The target was a bacterial DUF952 domain-containing protein.

Target sequence: MLIFKIFLPDQWKVFTKDGRTRGAPVDISDGYIHFSKASQLMETMSKHFSDYEDLVLAACKTEKFSTDLKWEPSRRGQDFPHLYRELLIADIEWHTNIKKKNGHYSLPEGINEII

Starting nanobody binder, numbered sequentially along the chain: AVQLQASGGGFVQPGGSLRLSCAASGFDSRGGALGWFRQAPGKEREFVSAIVWFSGRTYYADSVKGRFTISRDNSKNTVYLQMNSLRAEDTATYYCARNRGIDEESARDLSNVDVWGQGTQVTVSS

A model of the two together, with the target as the first chain:
């Protein structure tokens, strides 16, 4: 199963330079890295990333995280995947640049078919 | 670990055709994009073509557009490169590669390759 992390371009740059990250400032403050499943991405982007023109979407396999990944309730009581360790560059299955077109982000075609 | 086995190279006359194969094996062999890079003697390794595993989206270097076609067979974990209208400048060692970046810019970038196959020689000569 794939889960996803949205990065700002500068956060992605730092992550690739360091080879690891504790996440965005909110992730560090909360003590775990916030991920999304595919069905949660569009709402997450519209609520938290609407002011940005460019994002990086990174995909990770849940199997790589084992017991460090917990599914915990968040908005509307839905379970969201939370990672209780640093994210490593080797954890990334694939990544893609996402650009806003006509005021909207587009996800890679077929992303929902792999969950 | 993922392993890539490239095959199908050979000698061919200009205007001829070859089909390269890249068989992926190992646990989690279907991540990212699978593609081809080539290197002629004394030259840098350059992008040829790639296909994204989950979507089937394809990319081509400008020098091969309209002549080469990349495809996948998910049941065999294999990617093919059909090379038509071959030219002398296509002479190179062809390397299969797994690439983590799946957008057009990222899929061409050598720095995103995490697995390289062994090369297969393509020689186009009269």
């Amino acid at each position: 199963m794939l889960i996803f992390k949205i990065f700002l371009p500068d956060q992605w740059k730092v992550f690739t330079k360091d080879g690891r990250t504790r996440g965005a400032p909110v992730d560090i403050s909360d003590g775990y890295i916030h991920f999304s499943k595919a069905s949660q991405l569009m709402e997450t982007m519209s609520k938290h990333f609407s002011d940005y023109e460019d994002l990086v979407l990174a995909a990770c396999k849940t199997e790589k995280f084992s017991t460090d990944l917990k599914w915990e309730p968040s908005r509307r009581g839905q379970d969201f995947p939370h990672l209780y360790r640093e994210l490593l560059i080797a954890d990334i299955e694939w990544h893609t640049n996402i650009k806003k077109k006509n005021g909207h982000y587009s996800l890679p075609e077929g992303i929902n078919e792999i969950i | 670990a993922v392993q890539l086995q490239a095959s199908g190279g050979g000698f061919v006359q200009p205007g001829g055709s070859l089909r390269l194969s890249c068989a992926a094996s190992g646990f989690d062999s279907r991540g990212g994009a699978l593609g081809w890079f080539r290197q002629a003697p004394g030259k840098e390794r350059e992008f040829v073509s790639a296909i994204v595993w989950f979507s089937g989206r394809t990319y081509y270097a400008d020098s091969v557009k309209g002549r080469f076609t990349i495809s996948r067979d998910n049941s065999k974990n294999t990617v093919y490169l059909q090379m038509n209208s071959l030219r002398a400048e296509d002479t190179a060692t062809y390397y299969c590669a797994r690439n983590r970046g799946i957008d057009e810019e990222s899929a061409r970038d050598l720095s995103n390759v995490d697995v390289w196959g062994q090369g297969t020689q393509v020689t186009v000569s009269s």

All structures and outcomes here were computed predictions, and none was checked by experiment.

The first round changed the binder's Phe54 to Ser in CDR2 and Ala107 to Val in CDR3, and the pair was predicted to diminish binding greatly. Phe54 had rested against the target's Trp94, Pro108, Gly110 and Ile114, whereas Ala107 had made no lasting contact. The variant could not be placed reliably, but removing a ring from a largely nonpolar patch seemed the likelier cause. The starting design remained the template, the best design so far and the basis for the next swaps.

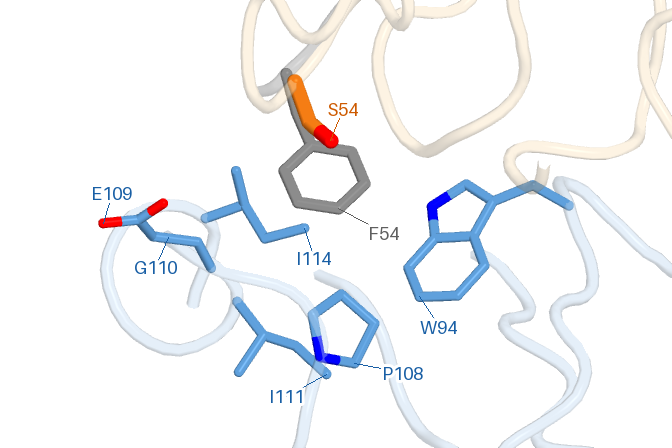
Phe54 to Ser is overlaid on the earlier pose, with the old side chain gray, the new one orange and target residues, including Trp94 and Ile114, blue. Only one of the repeated predictions is pictured each time, with dashes for its possible hydrogen bonds; only those that persist from model to model count as bonds in the text.

Round two swapped Gly31 to Ile in CDR1 and Glu104 to Pro in CDR3, leaving the modelled interface about as good as before. A backbone hydrogen bond from Gly31 to target Glu93 gave way to packing by Ile31, while position 104 stayed out of steady contact. The new packing may have offset small losses elsewhere. The template was unchanged.

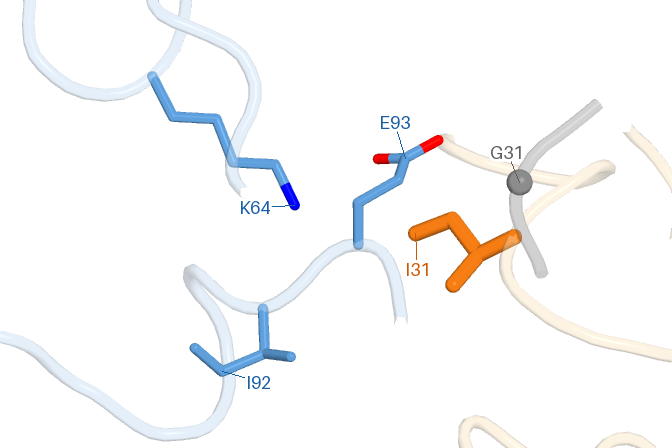
Gly31 to Ile is shown beside target Lys64, Ile92 and Glu93.

Gly101 to Ile and Ile102 to Asn, both in CDR3, were predicted to be very harmful in round three. Ile102 had lain against target Trp94 and Thr96 while its backbone bonded to that of target His95, which Gly101 only grazed. No dependable pose emerged. A polar Asn might suit that strand poorly, or bulk at 101 might distort the loop.

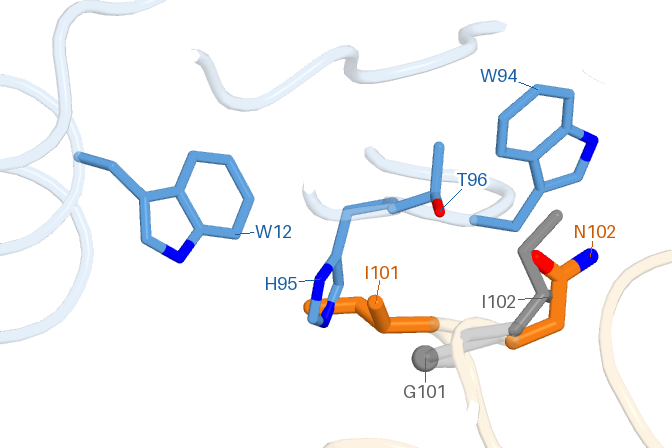
Ile102 to Asn and Gly101 to Ile are overlaid on the earlier pose near target Trp94, His95 and Thr96.

With Gly32 to Ser in CDR1 and Phe54 to Leu in round four, the modelled interface deteriorated. Leu54 reached target Glu113 and Ile114 but missed Trp94, and Ser32 lost glycine's faint contact with target Glu93 and Trp94. Leucine is hydrophobic too, so the result suggested that the patch also needed the breadth of a flat ring, although Ser32 could have contributed.

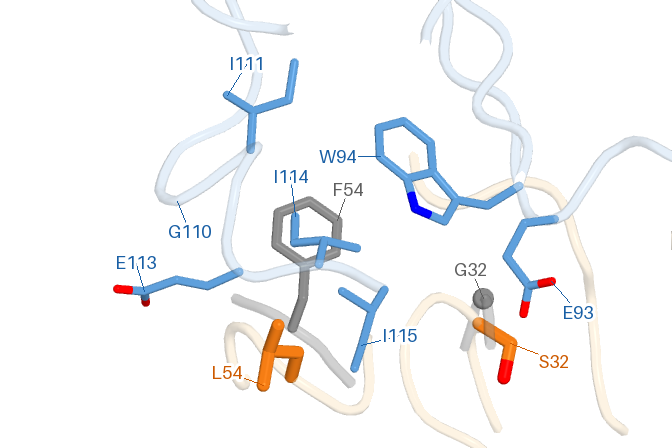
Phe54 to Leu and Gly32 to Ser appear with target Glu93, Trp94, Glu113 and Ile114.

Round five paired Arg30 to Ser in CDR1 with Asn112 to His in CDR3 and was predicted to boost binding greatly. Where Arg30 had merely brushed target Glu93, Ser30 sat against target Leu2 and formed a backbone hydrogen bond to target Trp94. His112 turned a marginal contact with target His95 into packing and a hydrogen bond. The binder's Arg98 also gained a salt bridge to target Glu93. A smaller residue at 30 plausibly let CDR1 settle closer, but the credit could not be divided. Both swaps entered the template.

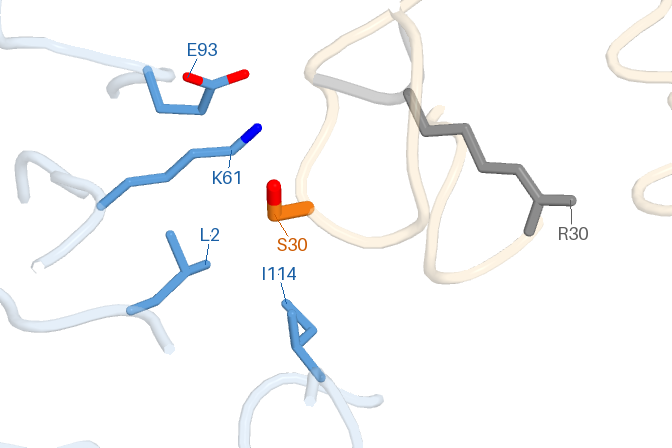
Arg30 to Ser is shown near target Leu2, Lys61 and Glu93, with the old binder superimposed on the new pose.

In round six, Ser30 to Val and the CDR3 swap Arg100 to Val were predicted to be harmful. Val30 lost both the contact with target Leu2 and the bond to target Trp94. Val100 kept the backbone bond to target His95 and added packing there and on Trp94. However, the salt bridges from binder Asp28 to target Lys61 and from binder Arg98 to target Glu93 disappeared. A branched residue at 30 may have fitted the close approach poorly.

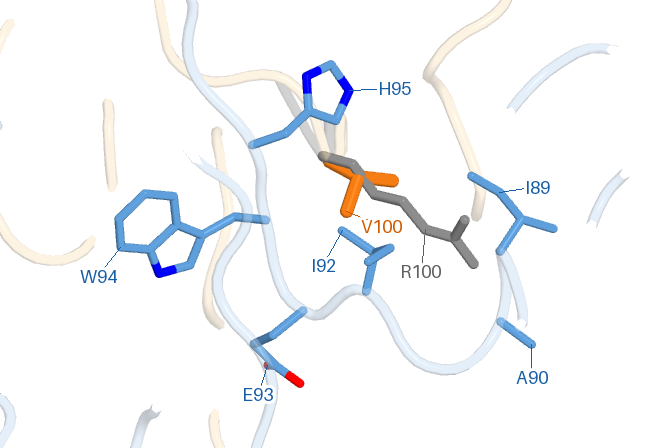
Arg100 to Val is drawn alongside target Glu93, Trp94 and His95.

Round seven combined Asn99 to Ile with Arg100 to Val, and the modelled interface improved. Neither residue at 99 had a steady target contact, and Val100 preserved the backbone bond to target His95. The binder's Asp28 no longer sat close to the similarly charged target Glu93, which may have eased repulsion, but the contacts explained little else. The result also pointed to Val30 as the likelier problem in round six. Ile99 and Val100 were carried forward.

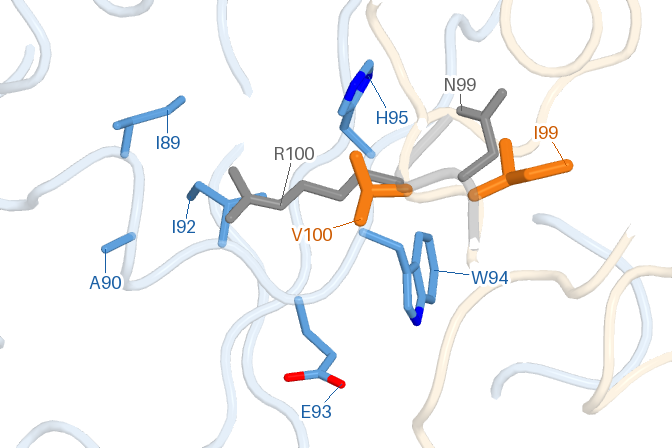
Arg100 to Val and Asn99 to Ile appear with target Ile92, Glu93, Trp94 and His95.

Arg98 to His and Val100 to Trp, in round eight, were predicted to diminish binding sharply. Arg98 had held target Glu93 through a salt bridge and a hydrogen bond to its backbone, and the shorter, mostly neutral histidine kept neither. Trp100 leaned on target Trp12 and His95 without the former backbone bond, and the binder shifted. The added aromatic surface apparently could not replace those polar links.

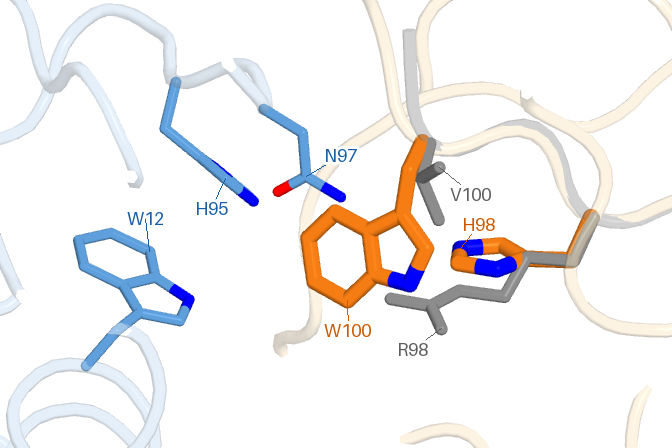
Val100 to Trp and Arg98 to His are shown with target Trp12, His95 and Asn97, the old binder overlaid on the new pose.

Round nine swapped Phe54 to Ser and His112 to Asn, and the modelled interface deteriorated severely. Of the target patch that Phe54 had covered, now including Ile111, serine retained only Ile114. Asn112 still engaged target His95, by a hydrogen bond instead of packing, so the missing ring was the more probable cause.

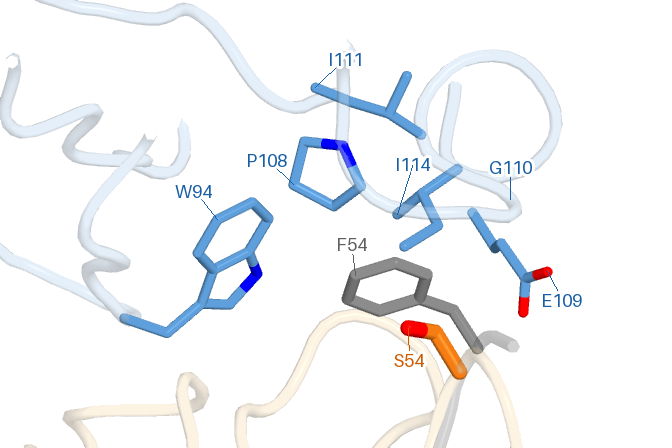
Phe54 to Ser is drawn among target Trp94, Pro108, Ile111 and Ile114.

For round ten, Gly31 to Phe accompanied Phe54 to Ser, a combination predicted to be very harmful. Gly31 had scarcely met the target, whereas Phe31 spread over its Leu2, Lys61, Trp94 and Ile114. Yet Ser54 hardly reached target Ile114, and the binder's Ser30 lost its bond to target Trp94. A ring supplied from CDR1 did not appear to substitute for the one in CDR2.

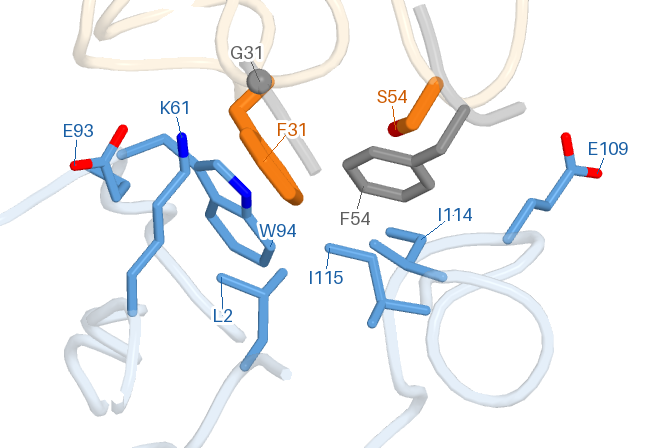
Phe54 to Ser and Gly31 to Phe appear with target Leu2, Lys61, Trp94 and Ile114.

Phe54 to Arg and Gly101 to Gln were predicted to diminish binding greatly in round eleven. The variant's placement was too uncertain for its contacts to be read. A charged side chain would be a poor match for the nonpolar patch under Phe54, and glutamine might crowd the spot where Gly101 had skimmed target His95.

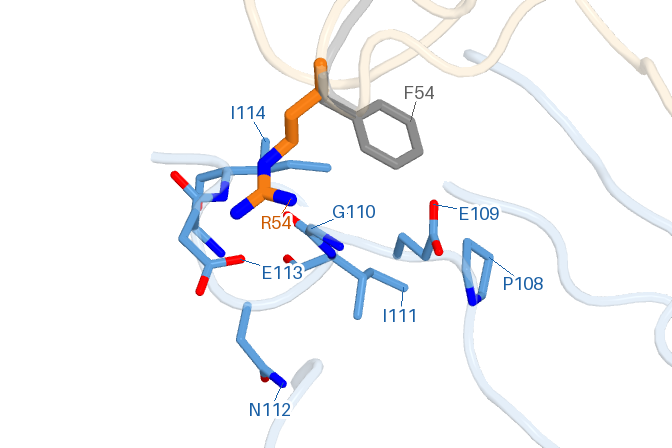
Phe54 to Arg is superimposed on the earlier pose beside target Pro108, Glu109, Ile111 and Ile114.

Round twelve brought Gly31 to Tyr and the CDR3 swap Asp103 to Asn, and the modelled interface deteriorated badly. Asp103 had nestled against target Thr96 and Asn97, hydrogen bonding to the latter at sites including its backbone. Asparagine replaces an acceptor oxygen with a donor group, which could upset that pattern, while tyrosine could crowd CDR1. Without a reliable pose, both explanations remained conjecture.

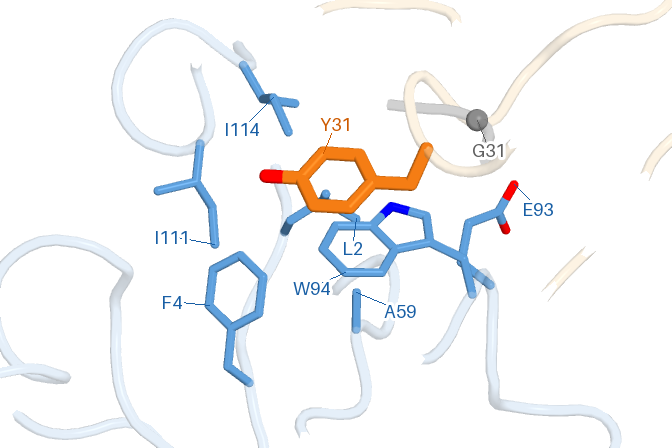
Gly31 to Tyr is overlaid on the earlier pose near target Leu2, Phe4, Glu93 and Trp94.

In round thirteen, Phe54 to Tyr and Arg98 to Tyr were predicted to be very harmful. No trustworthy pose was obtained. Tyr98 lacked the charge needed for the salt bridge to target Glu93, and Tyr54 added a hydroxyl to a ring that had faced nonpolar surface. Whether tyrosine alone would be tolerated at 54 was left open.

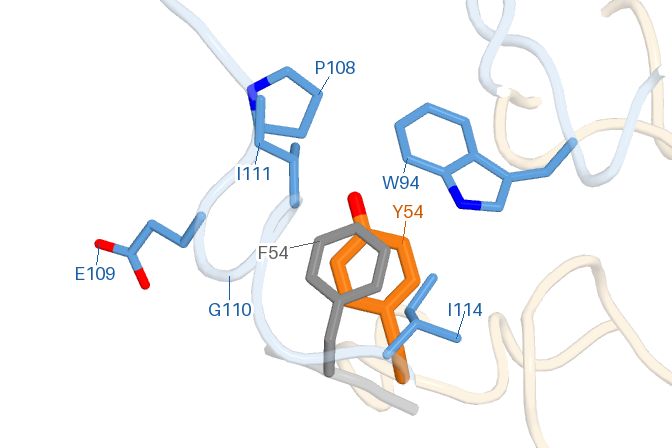
Phe54 to Tyr is shown with target Trp94, Pro108, Ile111 and Ile114.

Round fourteen, Arg98 to Glu with Val100 to Met, was predicted to diminish binding steeply. Both positions lost steady contact, giving up their links to target Glu93 and His95, and the binder moved. Reversing the charge at 98 probably turned attraction to Glu93 into repulsion, though methionine may have played a part.

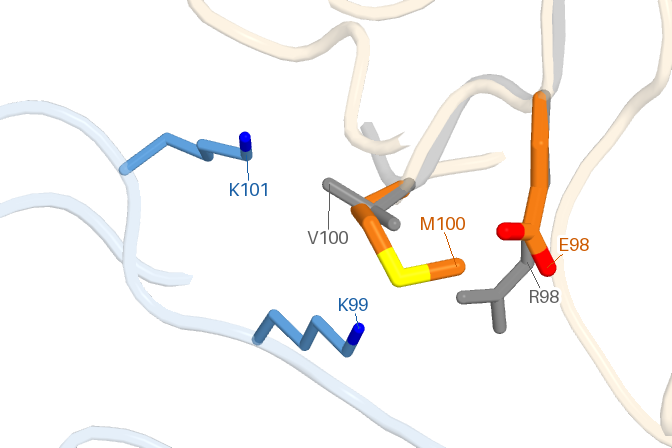
Val100 to Met and Arg98 to Glu appear with target Lys99 and Lys101, the old binder laid over the new pose.

With Gly32 to Tyr and Phe54 to Met in round fifteen, the modelled interface deteriorated greatly. The variant had no well-defined position on the target. Gly32 had lain just within reach of target Trp94, perhaps leaving little room for tyrosine, and flexible methionine may have covered the neighboring patch less well than a rigid ring.

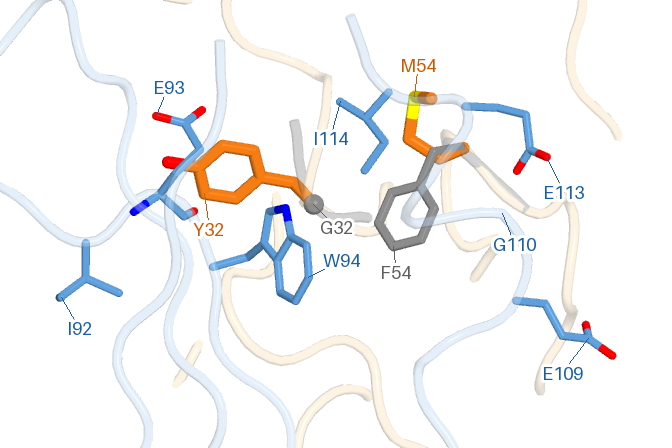
Phe54 to Met and Gly32 to Tyr are overlaid on the earlier pose by target Glu93, Trp94 and Ile114.

Round sixteen changed His112 to Asn and Asp114 to Asn in the binder's CDR3, and the pair was predicted to be helpful. Asn112 hydrogen bonded to target His95 where histidine had packed against it. Binder position 114 had no persistent contact before or after. Removing a negative charge might have suited a site containing several glutamates, but the contacts did not establish this. Both swaps joined the template.

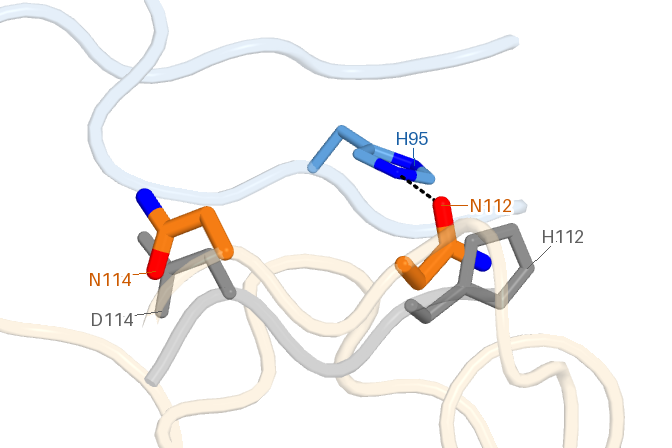
His112 to Asn and Asp114 to Asn are drawn with target His95.

Gly31 to His and Gly101 to Gln were predicted to be very harmful in round seventeen. Gly31 had lightly touched target Glu93 and Trp94, as Gly101 had target His95, and the variant could not be positioned with confidence. Glycine fits tight spaces and permits unusual backbone angles. Since position 31 had earlier accepted isoleucine, the need for glycine seemed stronger at 101.

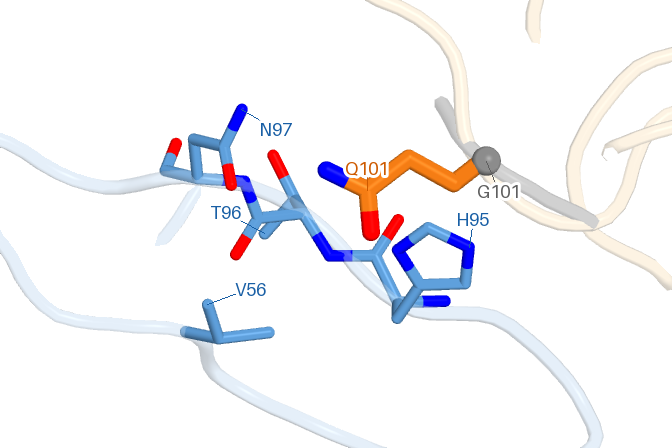
Gly101 to Gln is superimposed on the earlier pose near target His95, Thr96 and Asn97.

Round eighteen applied Gly31 to Phe and Phe54 to Ser to the updated template and was predicted to diminish binding greatly. This time Phe31 found no stable contact, Ser54 kept only target Ile114, and the binder's Ser30 lost its bond to target Trp94 and its packing against Ile114. The pair seemed to weaken the hold of both CDR1 and CDR2.

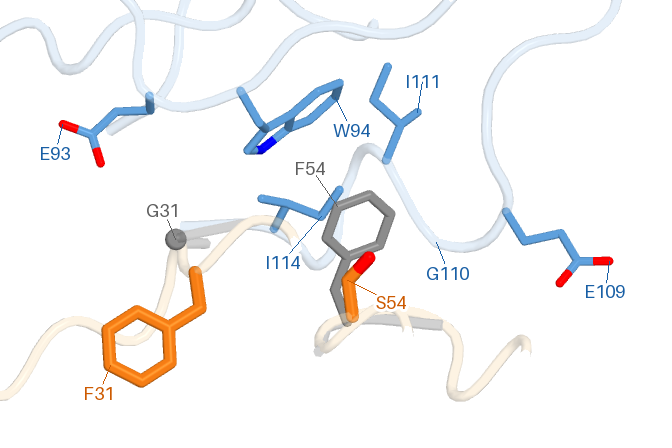
Phe54 to Ser and Gly31 to Phe appear beside target Glu93, Trp94, Ile111 and Ile114.

The best design overall came from round sixteen. It differed from the start by Arg30 to Ser, Asn99 to Ile, Arg100 to Val and Asp114 to Asn, and its interface was confidently modelled and greatly improved.

Its sequence: AVQLQASGGGFVQPGGSLRLSCAASGFDSSGGALGWFRQAPGKEREFVSAIVWFSGRTYYADSVKGRFTISRDNSKNTVYLQMNSLRAEDTATYYCARIVGIDEESARDLSNVNVWGQGTQVTVSS

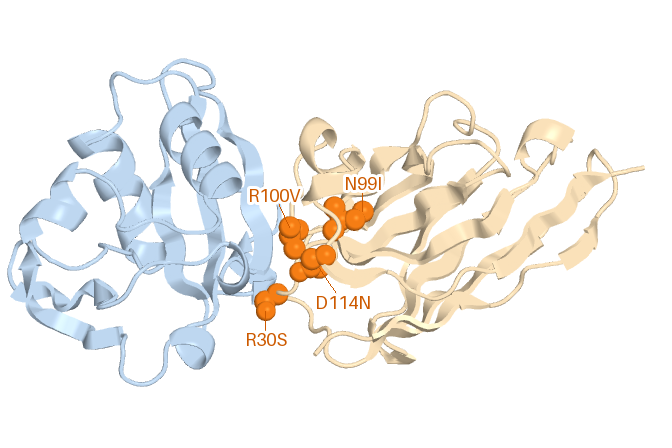
The whole final complex is shown with the target pale blue, the binder pale orange and the side chains that differ from the start as orange spheres.

Taken together, the predictions favored a binder that followed the target strand from Glu93 to Asn97 and covered the adjoining nonpolar patch. In CDR3, that meant a positive Arg98 for target Glu93, backbone bonds from Val100 and Ile102 to target His95, a hydrophobic side chain at 102 against target Trp94 and Thr96, and hydrogen bonds from Asp103 and Asn112 to target Asn97 and His95, respectively. In CDR2, they favored the ring of Phe54 over target Trp94, Gly110, Ile111 and Ile114, with binder Ser55 and Arg57 meeting target Glu109. In CDR1, they favored a small Ser30 near target Leu2 and Trp94, and an acidic Asp28 opposite target Lys61.

Because swaps came in pairs, these individual preferences remained inferences. The changes that the predictions argued against were replacing the binder's Phe54, removing or reversing its charge at 98, enlarging its Gly32 or Gly101, putting valine at 30 or an aromatic ring at 31, and disturbing Ile102 or Asp103 where they met the target strand.